Designing a minibinder against a Neisseria restriction endonuclease

Target sequence: MGKQARLYMVRSTQGALYDVFFERGVAALAWPMLAEAAAKGFGREELTDIYRSAVPDVKLRTAQSGAAQMWRFVNELADGDAVLTYSPALRRYRVGRITGGAVHCPQWDDEKMSLVRPVEWLGEVCRDDLSVAAQRALGSVATLFAVSEACAAEIFERVGFQTA

Starting binder: MREALERLYRLVDAIDAGEGPDIEQFVEAVKDLFKVAGNEMWDVAFAAADIIQDYEFGKPEREVLRELRRVLRERRAAVREYLRRQ

A model of the two together, with the target as the first chain:
Amino acid sequence: MGKQARLYMVRSTQGALYDVFFERGVAALAWPMLAEAAAKGFGREELTDIYRSAVPDVKLRTAQSGAAQMWRFVNELADGDAVLTYSPALRRYRVGRITGGAVHCPQWDDEKMSLVRPVEWLGEVCRDDLSVAAQRALGSVATLFAVSEACAAEIFERVGFQTA
Amino acid sequence: MREALERLYRLVDAIDAGEGPDIEQFVEAVKDLFKVAGNEMWDVAFAAADIIQDYEFGKPEREVLRELRRVLRERRAAVREYLRRQ
Repeated sequence: MGKQARLYMVRSTQGALYDVFFERGVAALAWPMLAEAAAKGFGREELTDIYRSAVPDVKLRTAQSGAAQMWRFVNELADGDAVLTYSPALRRYRVGRITGGAVHCPQWDDEKMSLVRPVEWLGEVCRDDLSVAAQRALGSVATLFAVSEACAAEIFERVGFQTA
Repeated sequence: MREALERLYRLVDAIDAGEGPDIEQFVEAVKDLFKVAGNEMWDVAFAAADIIQDYEFGKPEREVLRELRRVLRERRAAVREYLRRQ
């Protein structure tokens, strides 16, 4: 059995960035204080230290979580993996394929799009058409999270995502 | 589900009473709600999770708690009606 593409949620700030991700051909994370270091390959501990220096009152667990999400975005998500993002106004997910490495876009720091990966956006899925199990699997407090294999398979079938 | 929703709204009431829960209590309540929510109440959990996202980005805790209170209070009538139908 060959390697299968994984699916990751990348939240779009209450849907505000849903169309922007599509228009710019990217998915993005918002931690501007971490983006350059993450893109340069800094590890989780270094990213945590940078976060705590930039936001002195942040709790350690929060800094570790943000650092881990930035690190995973760069190092865990592979080219060919899938991402999706959600629009609550449309009740739709947009699904795409990661096509390149992470890049810090400092011109977008003020737009919550500091660290990006290029994405070929492939299609949309209506939330209300998904199974109850898939609907529940797509709920998390995290900005970036891996989607279960079962939920990913359902979504891939609906958008025609071809796993390599 | 009733217990998860009641836990969440007790945290909202605690803010009103000046007995401020911290954000981690909200995070756990929202996680619990996601595990059991049907589609209608999932939207309540999702709205709270979106506000918690700002805390992850370094927004001050008191500002995030204020916004959590606002957003969840706006939905209280719908939650009460949902629970009445159960």

The site on the endonuclease combines helix residues (Ser65, Gln69, Arg127, Val132, Gln135, Arg136), strand residues (Tyr86, Arg91) and loops (Arg11, Gln14, Trp31, Pro88, Gly139 to Thr143). The 86-residue binder meets it mainly through helices 2 and 3 and the loop between them. All structures and binding effects here are computed predictions, not laboratory findings. Each step mutates the reference, meaning the best binder so far, and is compared with it.

1. Problem: What does G38D do in the loop after helix 2? Solution: The predicted effect is positive, and the mutation is kept. Neither glycine nor aspartate holds a steady contact with the target, so contacts do not explain the gain.

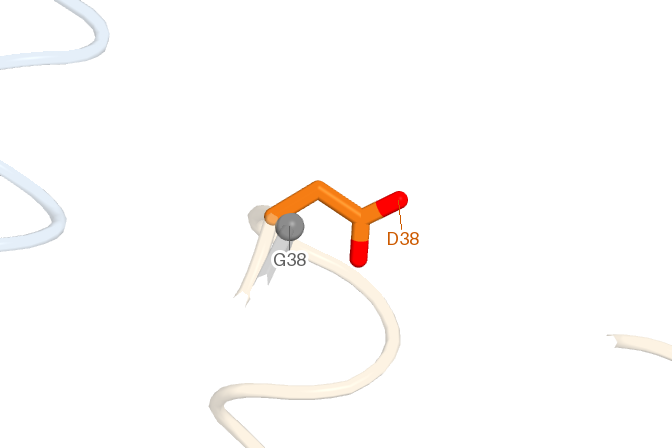
G38D, with no target residue near enough to draw; close-ups show old side chains in gray, new ones in orange and target residues in blue. Throughout, dashed lines are the polar contacts of just the one model drawn; the discussion ignores those that don't recur across predictions.

2. Problem: How do W42I, Q53N and F57M, all in helix 3, affect binding? Solution: This variant is expected to be a stronger binder and becomes the reference. Trp42 lies against target Tyr86, Arg127, Leu138 and Gly139, whereas the smaller Ile42 rests on Gln135 and Arg136. Binder Asp43 and Phe46 now reach target Arg127, perhaps using the freed space. Asn53 keeps the hydrogen bond to target Thr143, adds one to the Val141 backbone and touches Arg11. Met57 retains the packing on target Ala30 and Trp31 and adds Thr143. No mutation can be credited alone.

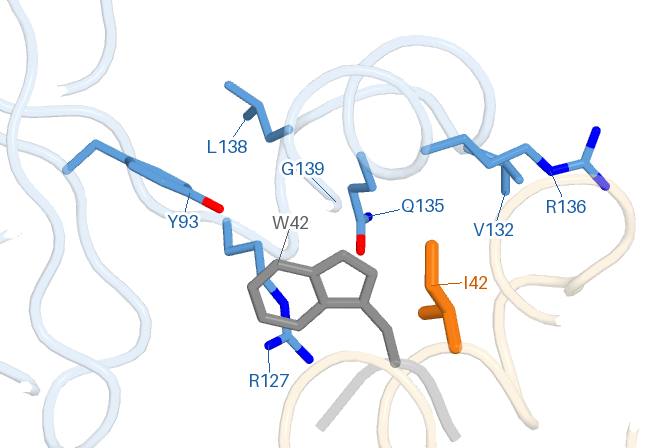
W42I beside target Arg127, Gln135, Arg136, Leu138 and Gly139.

3. Problem: What follows from F34Y in helix 2 with D43E and D50M in helix 3? Solution: The predicted effect is strongly negative. Tyr34 adds hydrogen bonds to target Arg136 and Gly139, and Glu43 preserves the salt bridges to Arg91 and Arg127. Met50 still touches target Arg11 but cannot pair with its charge, a plausible but unisolated cause.

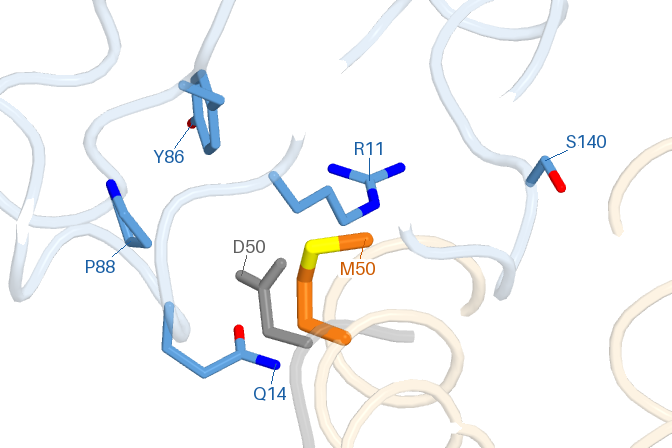
D50M near target Arg11, Gln14, Tyr86 and Pro88.

4. Problem: How does I42F fare in helix 3? Solution: A much weaker binder is expected. Phe42 returns to the target surface that tryptophan covered, and binder Asp43 and Phe46 lose their contacts with Arg127. An aromatic ring here seems to keep its neighbours from that arginine.

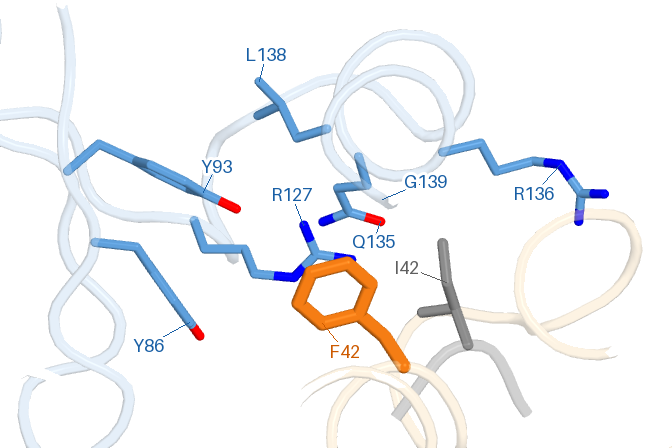
I42F among target Tyr86, Arg127, Leu138 and Gly139.

5. Problem: And I42D at the same position? Solution: The predicted effect is negative, by a wide margin. Asp42 trades packing on target Gln135 and Arg136 for salt bridges to Arg91 and Arg127, while binder Asp43 loses Arg91. The adjacent acids may compete, leaving little to make up for the lost nonpolar contact.

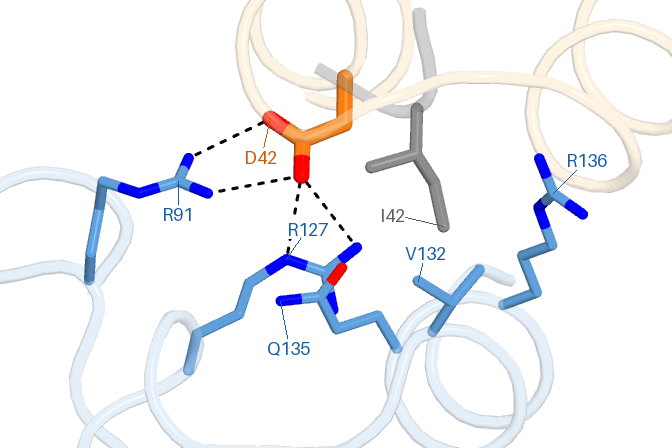
I42D with target Arg91, Arg127, Gln135 and Arg136.

6. Problem: What does E24N do in helix 2? Solution: Predicted binding is essentially unchanged, and the reference stays. Glu24 only grazes target Arg61, and Asn24 has no lasting contact, so this charge appears dispensable.

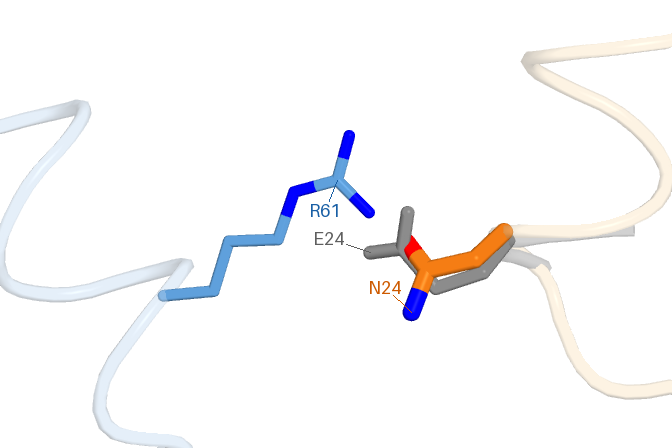
E24N near target Arg61.

7. Problem: What comes of the loop mutation D22E with F34A and I42L? Solution: The variant is expected to be a weaker binder. Leu42 packs on the same target residues as isoleucine, and position 22 gives up only a faint touch on Lys59. Ala34 loses the ring's packing on target Gly139, which may explain the decline, though binder Phe46 and Asp50 also shed contacts.

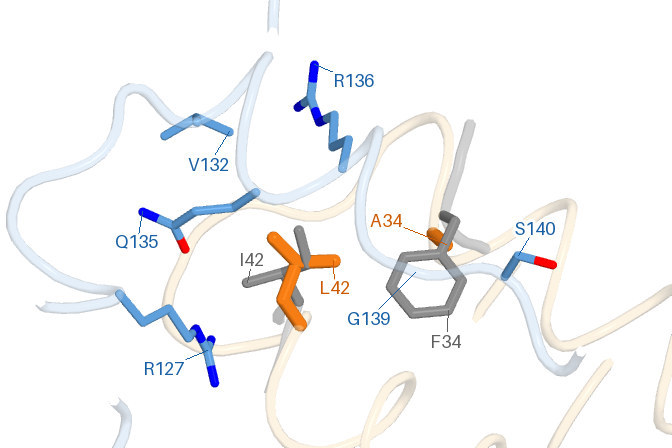
I42L and F34A near target Gln135, Arg136 and Gly139.

8. Problem: How do K35R in helix 2 and D43S and E56S in helix 3 fare together? Solution: Their predicted effect is sharply negative. Position 35 skims target Arg136 either way, and Ser43 replaces the salt bridges with hydrogen bonds. Glu56 hydrogen-bonds to target Ser65, Gln69 and the Thr143 backbone, whereas Ser56 makes only glancing contacts. Serine may be too short to serve this polar cluster.

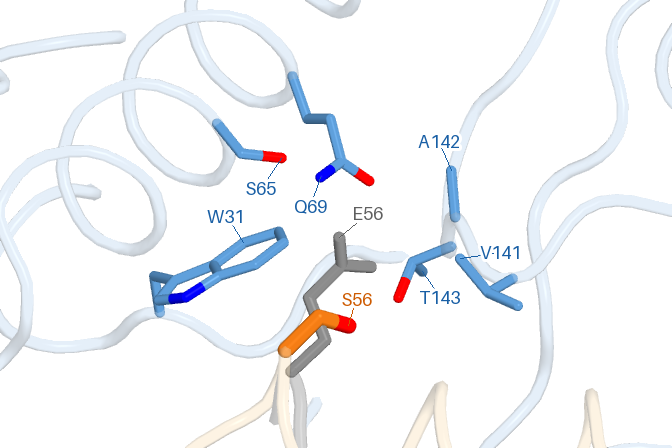
E56S facing target Ser65, Gln69 and Thr143.

9. Problem: What does V36I do at the end of helix 2? Solution: The predicted effect is neutral, so valine stays. Both residues hydrogen-bond to target Arg136 through their own backbone, which an extra side-chain carbon leaves intact.

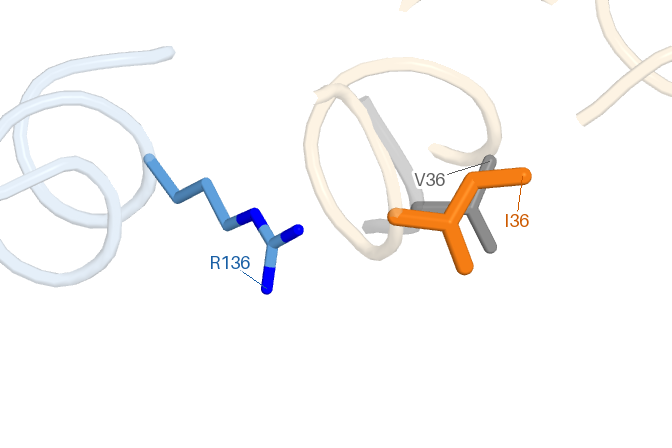
V36I beside target Arg136.

10. Problem: What happens with V36T, D43F and M57Q? Solution: A far weaker binder is expected. The model cannot place it on the target with confidence, so its contacts are unknown. Phe43 removes the charge that pairs with target Arg91 and Arg127, and Gln57 is more polar than the methionine lying on Ala30 and Trp31, but the cause remains open.

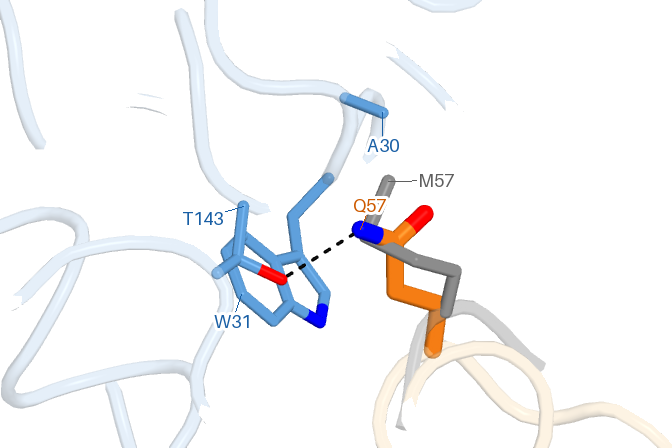
M57Q with target Ala30, Trp31 and Thr143.

11. Problem: What does D43S do alone? Solution: Predicted binding stays about level, and Asp43 is retained. Serine's hydrogen bonds to target Arg91 and Arg127 apparently substitute for the salt bridges. This points to E56S as the likelier cause in step 8, although K35R or the combination could contribute.

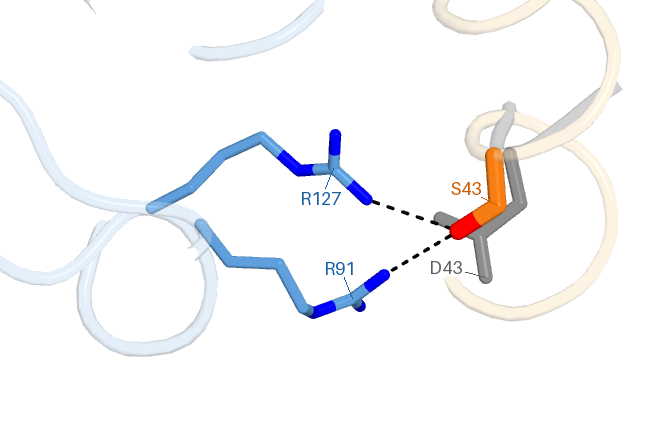
D43S with target Arg91 and Arg127.

12. Problem: How does the binder respond to A37Q in the loop with D50Q and I51Q in helix 3? Solution: The predicted effect is heavily negative. The binder shifts on the target, and Gln37 meets Arg127, while the backbone hydrogen bonds from positions 36 and 37 to Arg136 disappear. Gln50 loses the salt bridge to target Arg11. Position 51 has no steady target contact in either form, so any effect there is probably indirect.

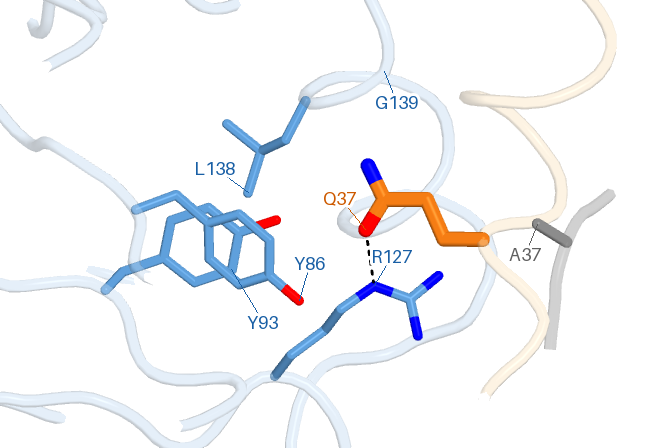
A37Q, with the old binder overlaid on the new pose, near target Tyr86, Tyr93 and Arg127.

13. Problem: What results from F34N, D50Y and D54T? Solution: This design is expected to bind more weakly. Asn34 leaves target Gly139 for Arg136, and Thr54 touches Gln14 without aspartate's hydrogen bond. Tyr50 hydrogen-bonds to target Arg11 and packs on Tyr86 and Pro88, but the salt bridge is gone. The added packing seems insufficient to offset these losses.

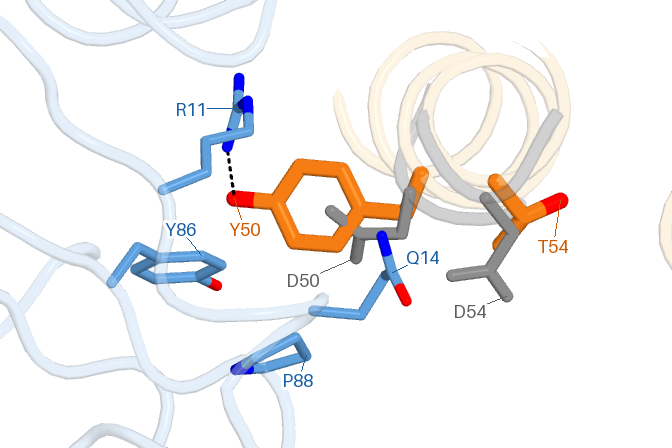
D50Y and D54T with target Arg11, Gln14, Tyr86 and Pro88.

14. Problem: What do N39G in the loop, E56D in helix 3 and R66E in helix 4 do together? Solution: The predicted effect is positive, and all three enter the reference. Asp56 keeps glutamate's hydrogen bonds and adds one to the side chain of target Thr143, suggesting that the shorter acid fits well. Gly39 gives up target Val132, which binder Asp38 now touches. Position 66 has no steady target contact before or after. The individual contributions are unresolved.

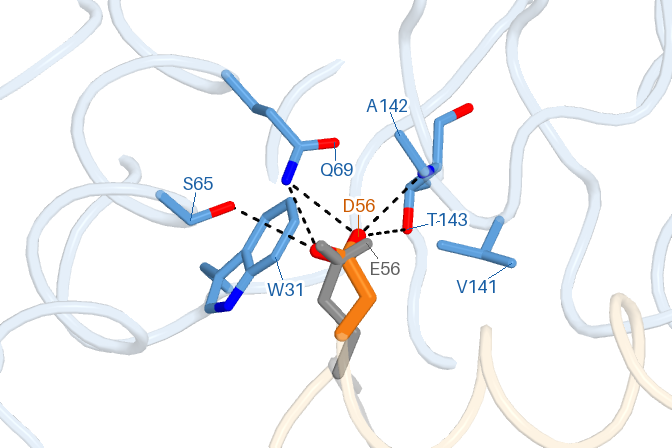
E56D among target Ser65, Gln69 and Thr143.

15. Problem: How do F34L, D50N and N53H compare with this reference? Solution: They are expected to give a much weaker binder. Leu34 still packs on target Gly139 but lacks the backbone hydrogen bond to Arg136. Asn50 reduces the salt bridge with target Arg11 to a hydrogen bond. The bulkier His53 keeps target Thr143 but loses the hydrogen bonds to Gln14 and the Val141 backbone. Any of these losses could matter.

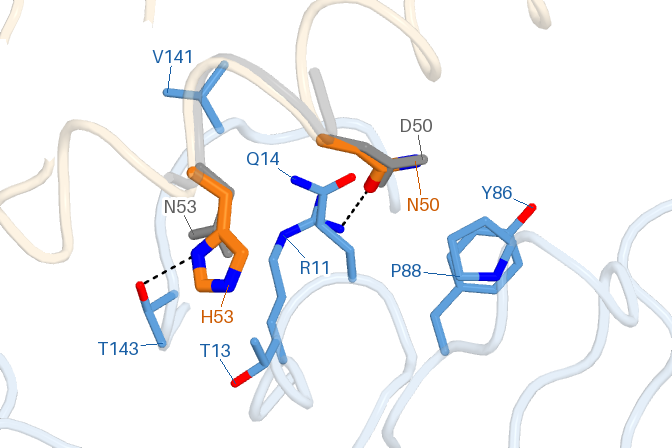
N53H and D50N near target Arg11, Gln14, Val141 and Thr143.

16. Problem: What is the effect of F34H, Y55Q and D56E? Solution: The prediction is strongly negative. His34 hydrogen-bonds to the backbone of target Gly139 but loses Arg136, and Gln55 drops tyrosine's hydrogen bond to Thr62. Glu56 keeps aspartate's partners and also serves in earlier references, so the other two mutations are the likelier causes.

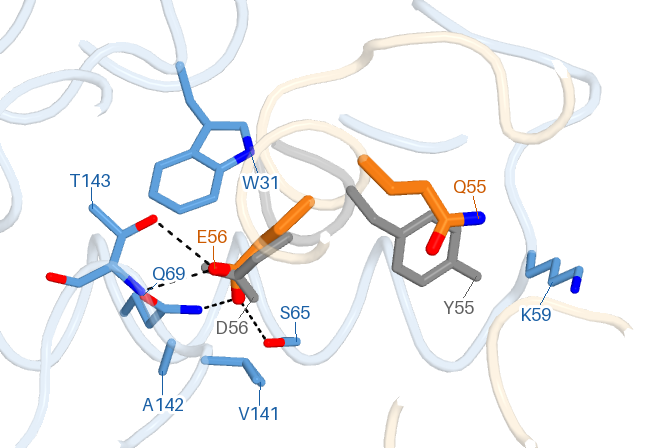
D56E and Y55Q near target Trp31, Lys59, Ser65, Gln69 and Thr143.

The best design overall comes from step 14 and carries G38D, N39G, W42I, Q53N, E56D, F57M and R66E. It is expected to be a far stronger binder than the start, and its interface is modelled with confidence.

Final binder: MREALERLYRLVDAIDAGEGPDIEQFVEAVKDLFKVADGEMIDVAFAAADIINDYDMGKPEREVLEELRRVLRERRAAVREYLRRQ

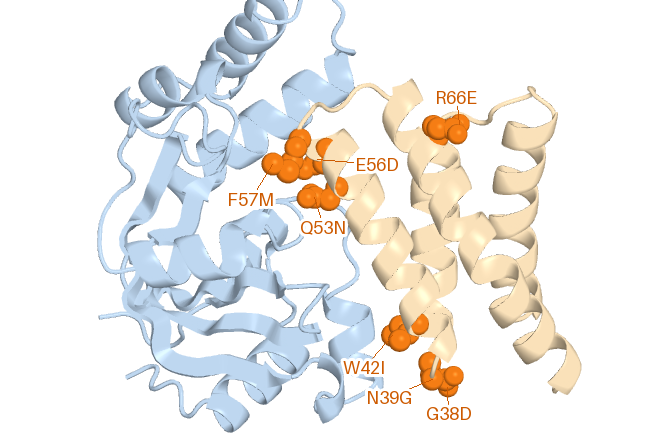
The final complex, with the target pale blue, the binder pale orange and side chains that differ from the start as orange spheres.

For this target, the predictions favor a polar network along binder helix 3. Asp50 pairs with target Arg11, and a short amide at 53 links Gln14, Val141 and Thr143. An acid at 56, aspartate in the best design, engages target Ser65, Gln69 and Thr143, while Asp54 and Tyr55 hydrogen-bond to Gln14 and Thr62. Position 43 accepts a small polar residue, aspartate or serine, facing target Arg91 and Arg127.

For packing, they favor isoleucine at 42 against target Gln135, next to binder Phe46 on Tyr86 and Arg127. Binder Phe34 covers target Gly139, and the backbone at 34, 36 and 37 holds Arg136. The best design also has aspartate and glycine at loop positions 38 and 39.

The clearest things to avoid are phenylalanine or aspartate at 42. Replacing Phe34, removing the charge at 50 and putting serine at 56 also accompany weaker predicted binding, though each is tested only alongside other mutations.